# Fitting a two-helix minibinder to a minor capsid protein

A tyrosine on a short stretch of helix is the landmark of this site on a minor capsid protein from Pseudomonadota. The site also includes a largely hydrophobic set of strands and a loop carrying an arginine. The binder has 63 residues, with its two helices joined by a loop.

Target: MDLKPLIDKLAADGFGTFGADLFIFQMPPSPRQAILLRERLQGTPINHELPGYYRTIFQMVVRHASYLDGMALAKQVSAALEVNQEGTVIGPLTFNFIRPQTEPVGFPVSEGNLIEFSVFFDVCFTV

Starting binder: PRNLTPEEREELYDEMMMGVGRQLQEIMLALADPNGELSPEDFAELVRMQNAGRRAVIEYLNQ

Predicted structure:
């Protein structure tokens, strides 16, 4: 799945700038406050019976030094990514849905005493 | 679990680690001061618990 259209949406919504504090695939060690979108290592499954129709999972991670502020930001980013209306167009992709699997879950990181807030999303899109 | 595809194994790992994270999150909420901050000592203990949980998940998946 191409995650750049979703990053561009987050940038347009005011969550940051791609390459500075919005990232795909990996986050650099800085800045301390950052947002990452990544796909699973296995990529997007292909259903040969339904060409151009994709269903997969991607992960959102918010890195933050404060538990309360980080959780609030992760909830805001999760809400900004959510798509409940079928046929929503973002860049070259048409989404049937983007749904968070859970509320954000915080994972402590020993380096720098940061917390990574994670949400996995179920996604269905066509090209 | 012996008969998982690599994709199924990755999904189960993520699900089980989210469970570990939820348990740690409850502890973080109990330990955080009113500003939502944790002491460096509490942070280090939580990371040790997370590493123990991750190791248990990996052991389970390798059975």
């Amino acid at each position: 799945m191409d995650l750049k259209p979703l990053i561009d949406k987050l940038a347009a919504d005011g969550f940051g700038t791609f390459g500075a504090d919005l990232f795909i695939f990996q986050m650099p060690p800085s800045p301390r406050q950052a947002i990452l979108l990544r796909e699973r290592l296995q990529g997007t499954p292909i259903n040969h019976e339904l060409p151009g129709y994709y269903r997969t999972i991607f992960q959102m991670v918010v890195r933050h030094a404060s538990y309360l502020d980080g959780m609030a930001l992760a909830k805001q980013v999760s809400a900004a990514l959510e798509v409940n209306q079928e046929g929503t167009v973002i860049g070259p992709l048409t989404f049937n849905f983007i749904r968070p699997q859970t509320e954000p879950v915080g994972f402590p990181v020993s380096e720098g005493n940061l917390i990574e807030f994670s949400v996995f999303f179920d996604v269905c899109f066509t090209v | 679990p012996r008969n998982l595809t690599p994709e199924e194994r990755e999904e189960l790992y993520d699900e089980m680690m989210m469970g570990v994270g939820r348990q740690l999150q409850e502890i973080m909420l109990a330990l955080a001061d009113p500003n939502g901050e944790l002491s460096p000592e509490d942070f280090a203990e939580l990371v040790r618990m997370q590493n123990a949980g991750r190791r248990a998940v990996i052991e389970y998946l390798n059975q």

All structures and binding effects here come from a structure prediction model, not from laboratory measurements. Each trial is compared with the parent, meaning the best design so far.

## Helix 2 and the strand around target P108

The first trial, Q50F in the binder's helix 2, gives a far poorer predicted binder. Q50 lies against target F107 and P108 and hydrogen-bonds to the P108 backbone. Phenylalanine cannot make that bond, which may be why the variant has no reliable modelled placement.

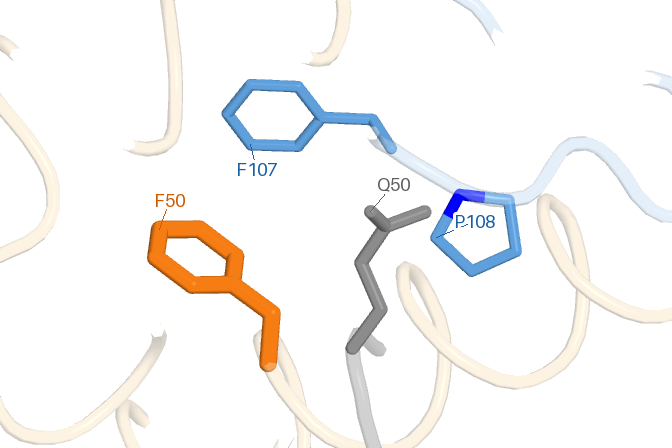
Q50F overlaid on the parent's pose near target F107 and P108, with the old side chain gray, the new one orange and target residues blue. Dashes in these pictures mark polar contacts in a single prediction; the discussion ignores those that don't recur across predictions.

The next trial combines E7Q, P40G and F43A, and predicted affinity falls sharply. In the parent, helix 1's E7 touches target Q42, while in helix 2, P40 grazes target N113 and F43 covers P108, N113, L114 and I115. The variant cannot be placed with confidence, and the loss cannot be assigned to any one edit.

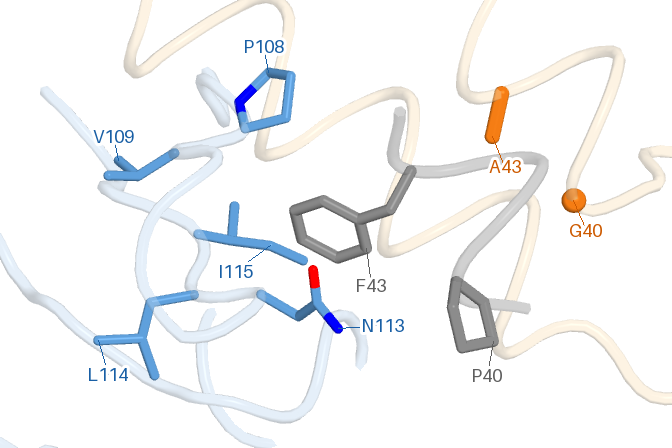
F43A and P40G overlaid on the parent's pose beside target P108, N113, L114 and I115.

F43L on its own strongly outperforms the parent in silico. Of the phenylalanine's partners, leucine keeps only target N113, and binder P40 now rests against N113 too. The contacts do not explain such a gain, though the ring may be too bulky for this spot. F43L is carried forward.

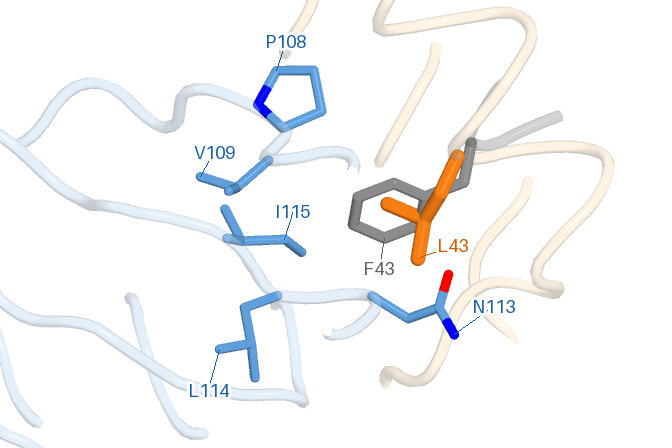
F43L with target P108, V109, N113, L114 and I115.

L46W, a turn along helix 2, is computed to be very unfavorable. L46 sits against target P108, and with tryptophan no dependable complex emerges. The much larger side chain may not fit over the proline.

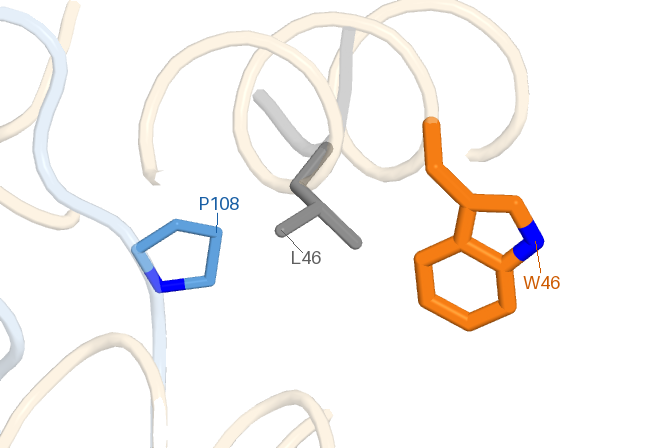
L46W overlaid on the parent's pose at target P108.

Q50F, tried on the L43 parent, is again expected to hurt badly. The edit removes the amide that bonds to the target's P108 backbone, and the binder's placement is once more uncertain.

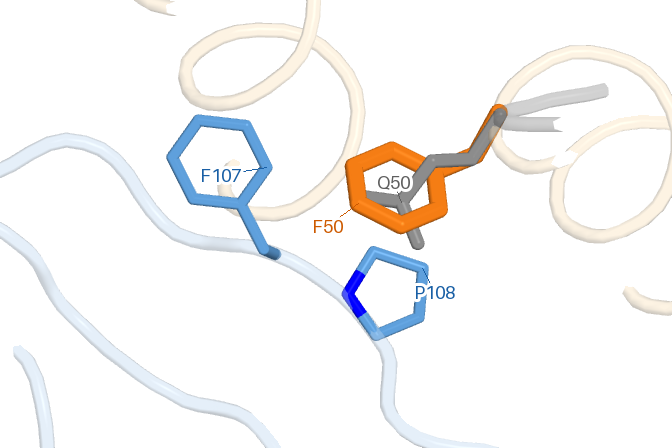
Q50F overlaid on the L43 parent's pose near target F107 and P108.

## The end of helix 1 and target Y67

With L29E, predicted affinity drops steeply. Binder L29 leans on the ring of target Y67, and the edit swaps this hydrophobic partner for a charged one. No trustworthy structure results, so what the glutamate does on this parent is unclear.

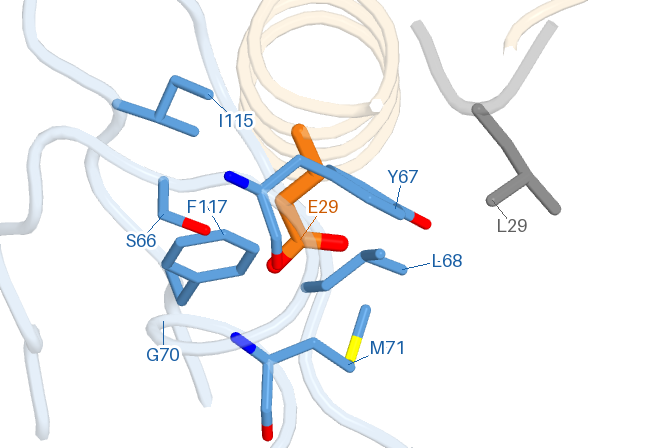
L29E overlaid on the parent's pose near target S66, Y67, L68 and M71.

Next door, M28V underperforms by a wide margin in silico. The long, flexible methionine reaches target Y67, G106, P108 and I115, linking the tyrosine to the strands. Valine is probably too short for this and is also less suited to a helix, although the modelled complex is too uncertain to confirm either.

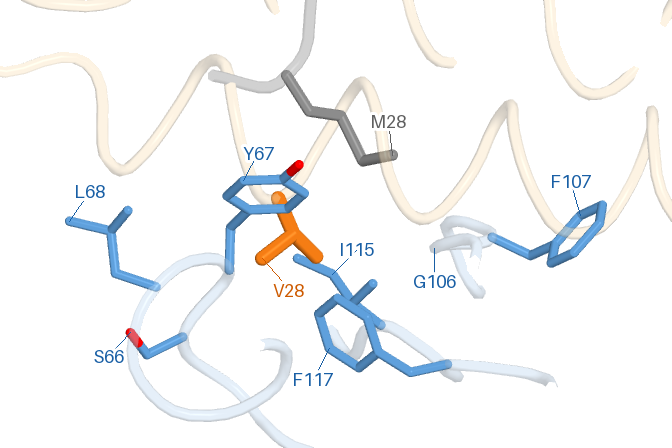
M28V overlaid on the parent's pose among target Y67, G106, F107 and I115.

## Helix 2, the binder's loop and the surface around target N113

L43N gives a better predicted binder. Where leucine only touches target N113, asparagine keeps that contact and hydrogen-bonds to N113 and to the backbones of V109, S110 and L114. This turn in the target offers polar backbone groups, which a small amide can plausibly satisfy better than leucine or phenylalanine.

Elsewhere, binder E10 gains a bond to the target's Q42 backbone, E11 reaches I57 and E37 reaches A65. Binder M28 loses G106 and P40 eases away from N113. N43 joins the parent.

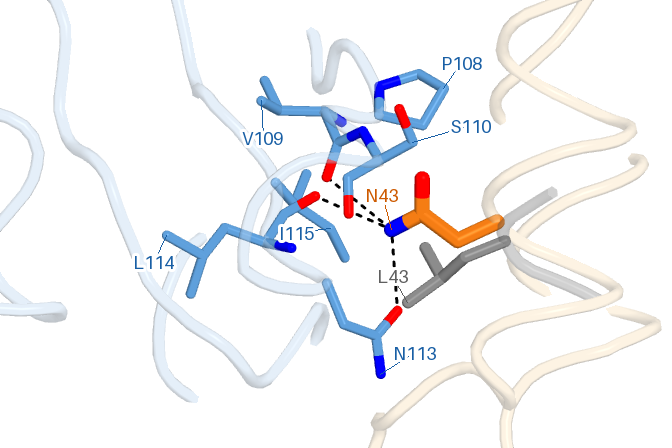
L43N with target V109, S110, N113 and L114.

On the N43 parent, Q50F is computed to be strongly unfavorable, and this time there is a structure to read. F50 still touches target F107 but loses both the P108 contact and the backbone bond. Binder Q25, E37 and L38 also let go of target V105, A65 and I115, respectively. Despite its hydrophobic neighbors, position 50 appears to need a hydrogen-bonding side chain.

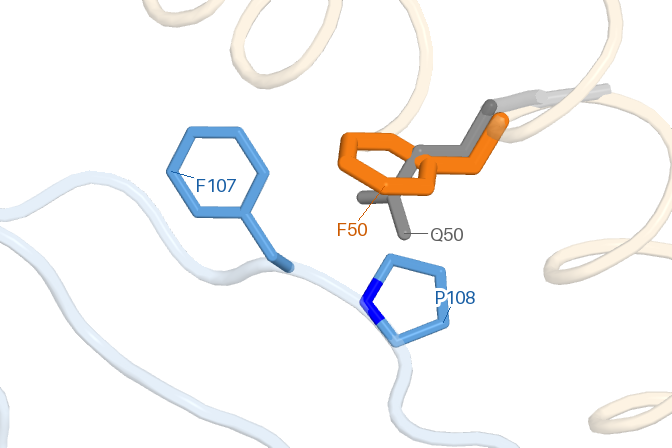
Q50F beside target F107 and P108.

P34L and L38I in the binder's loop, together with P40L, make a much poorer predicted binder. Position 34 loses its faint touch on target L68. I38 keeps the backbone bond to target N113 but gives up leucine's contact with I115, while L40 sits more fully against N113.

Binder M28 and A32 pick up target G106 and Y67, but M28 loses I115, E11 loses I57, and N35 loses its backbone bond to S66. Replacing prolines may loosen the loop region, though no edit is isolated.

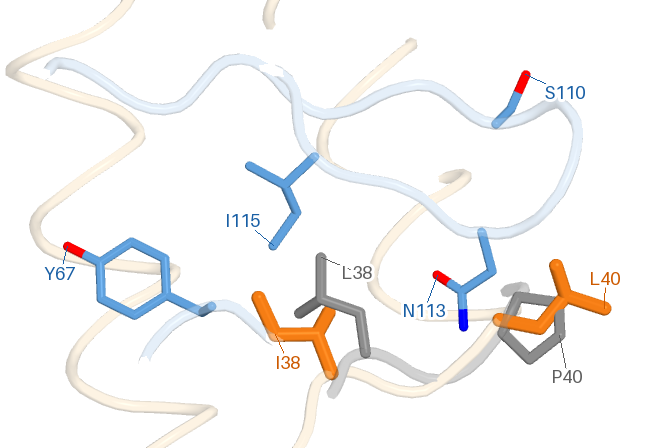
L38I and P40L near target Y67, S110, N113 and I115.

L46W on the N43 parent again lowers predicted affinity greatly. Leucine's contact with target P108 gives way to a complex that cannot be reliably modelled, consistent with too little room for an indole ring.

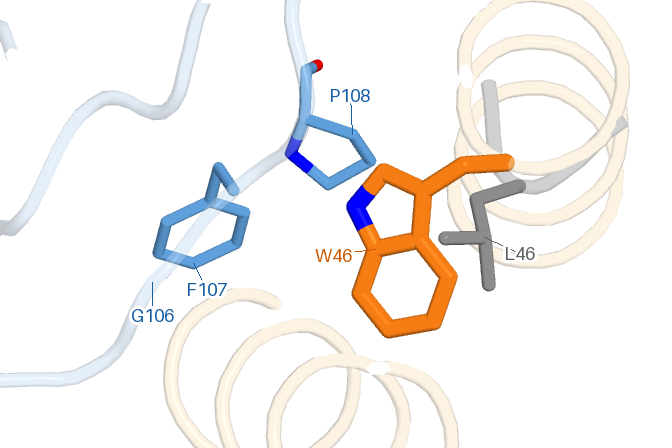
L46W overlaid on the N43 parent's pose near target G106, F107 and P108.

## Target Y67 and the neighboring strand

L29E on this parent leaves predicted affinity about the same. Glutamate lies against target Y67 as leucine does, and adds a hydrogen bond to it. Binder M28 gains target G106 but loses P108, while E11 loses I57 and Q25 loses V105, so the changes may cancel. The edit is not kept here, and the contrast with the L43 parent suggests that its effect depends on the rest of the binder.

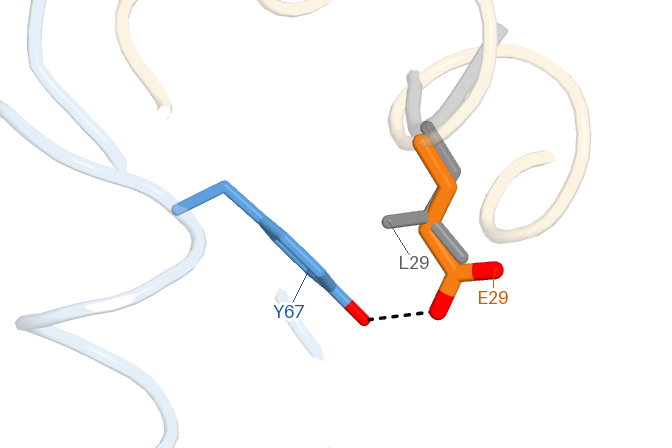
L29E beside target Y67.

Q25R, a turn earlier in helix 1, is expected to hurt severely. Q25 touches target Y67 and V105 and hydrogen-bonds to the G106 backbone. Arginine is longer and charged, and may be unable to fit the same space. The variant has no credible placement to check this against.

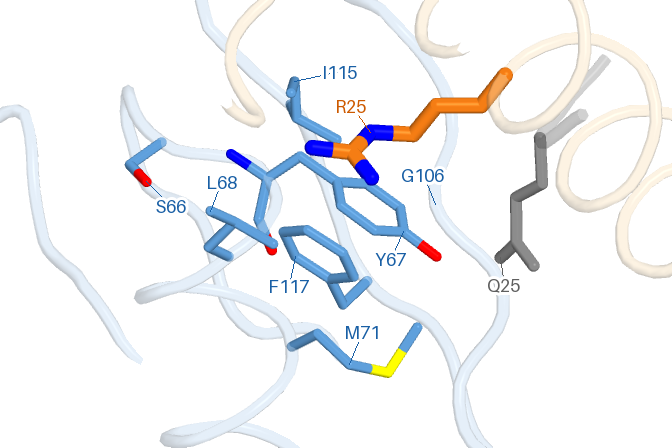
Q25R overlaid on the parent's pose near target Y67, M71, G106 and I115.

## Across both helices

Together, P40D, N43H and Q50F underperform heavily in silico, and the complex is uncertain. Binder P40 has only slight contact with target N113, but the other edits replace the amides that bond to the target backbone from P108 to L114. Q50F is very unfavorable by itself, so little can be concluded about D40 or H43.

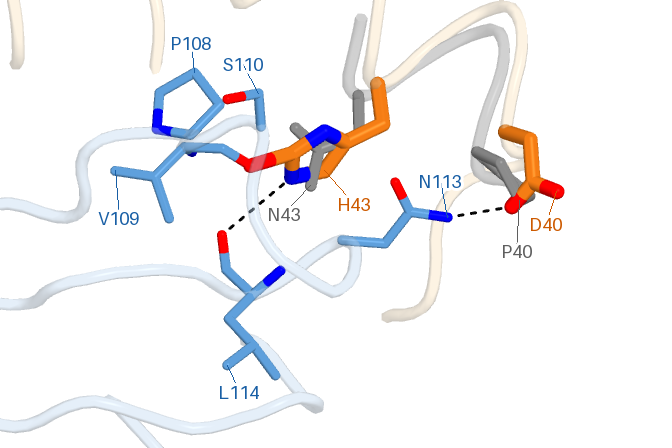
N43H and P40D near target V109, S110, N113 and L114.

Predicted affinity rises with the combination of E10Q, L29E and A32L. In helix 1, Q10 keeps target R40 but loses the glutamate's L41 contact and its bonds to the L41 and Q42 backbones. E29 touches and hydrogen-bonds to target Y67. In the binder's loop, L32 now reaches that ring, where alanine has no steady contact.

Binder Q25 also gains a bond to Y67 while losing V105, and M28 regains G106. Fuller enclosure of the tyrosine is a reasonable explanation, but L29E alone is neutral on the same parent and neither other edit is isolated. All three are carried forward.

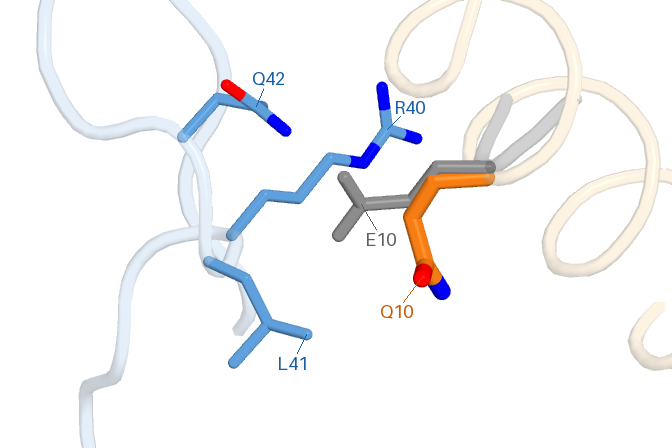
E10Q beside target R40, L41 and Q42.

M18R and R22Y in helix 1, with L46A in helix 2, are computed to be highly unfavorable. M18 spans target V105, F107, S118 and F120, whereas arginine touches only T102 and V105. Y22 keeps V105 and A46 keeps P108.

Binder G36 gains a backbone bond to target L68, but Q25 loses its hold on Y67 and G106. Putting a charge on a mostly hydrophobic patch is a plausible cause, although the edits cannot be separated.

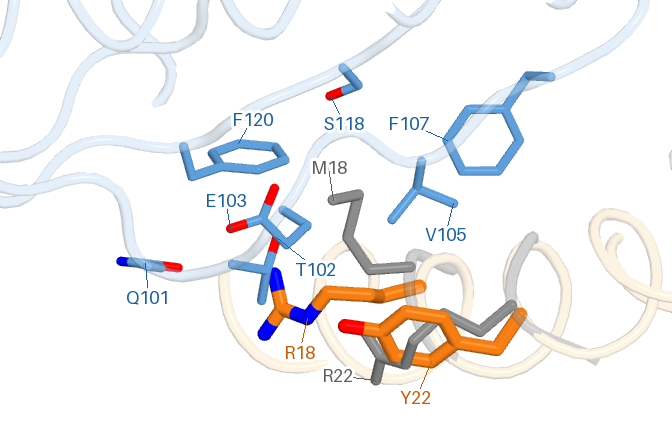
M18R and R22Y near target T102, V105, F107, S118 and F120.

## The whole interface

The best design carries E10Q, L29E, A32L and F43N relative to the start. It is a far better predicted binder than the starting design, and its interface is modelled with confidence.

Final binder: PRNLTPEERQELYDEMMMGVGRQLQEIMEALLDPNGELSPEDNAELVRMQNAGRRAVIEYLNQ

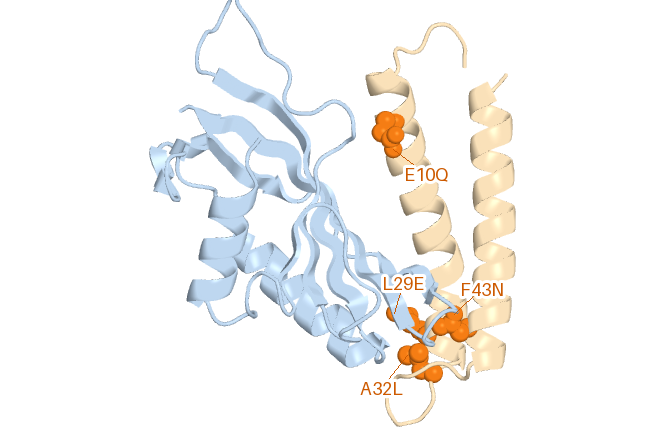
The final complex, with the target pale blue, the binder pale orange and side chains that differ from the start as orange spheres.

The predictions favor amides where the target offers its backbone: binder Q25 at G106, Q50 at P108, and N43 at V109, S110 and L114. They favor flexible or medium-sized hydrophobic side chains on the strands, with M28 bridging Y67 to P108 and I115, and L46 over P108. M18 on the F107 and F120 patch and L38 on I115 fit this pattern, though each is changed only alongside other edits.

Target Y67 accepts mixed chemistry in the best model, with hydrogen bonds from binder Q25 and E29 and hydrophobic cover from M28 and L32. Binder D14's salt bridge to target R40 and G36's backbone bond to Y67 are present in both the starting and final designs, but neither position is tested.

The predictions argue against bulky aromatics at binder positions 43, 46 and 50, valine at 28 and arginine at 25. Glutamate at 29 depends on its context, and the grouped edits suggest caution with a charge at 18 or with replacing the prolines in and beside the loop.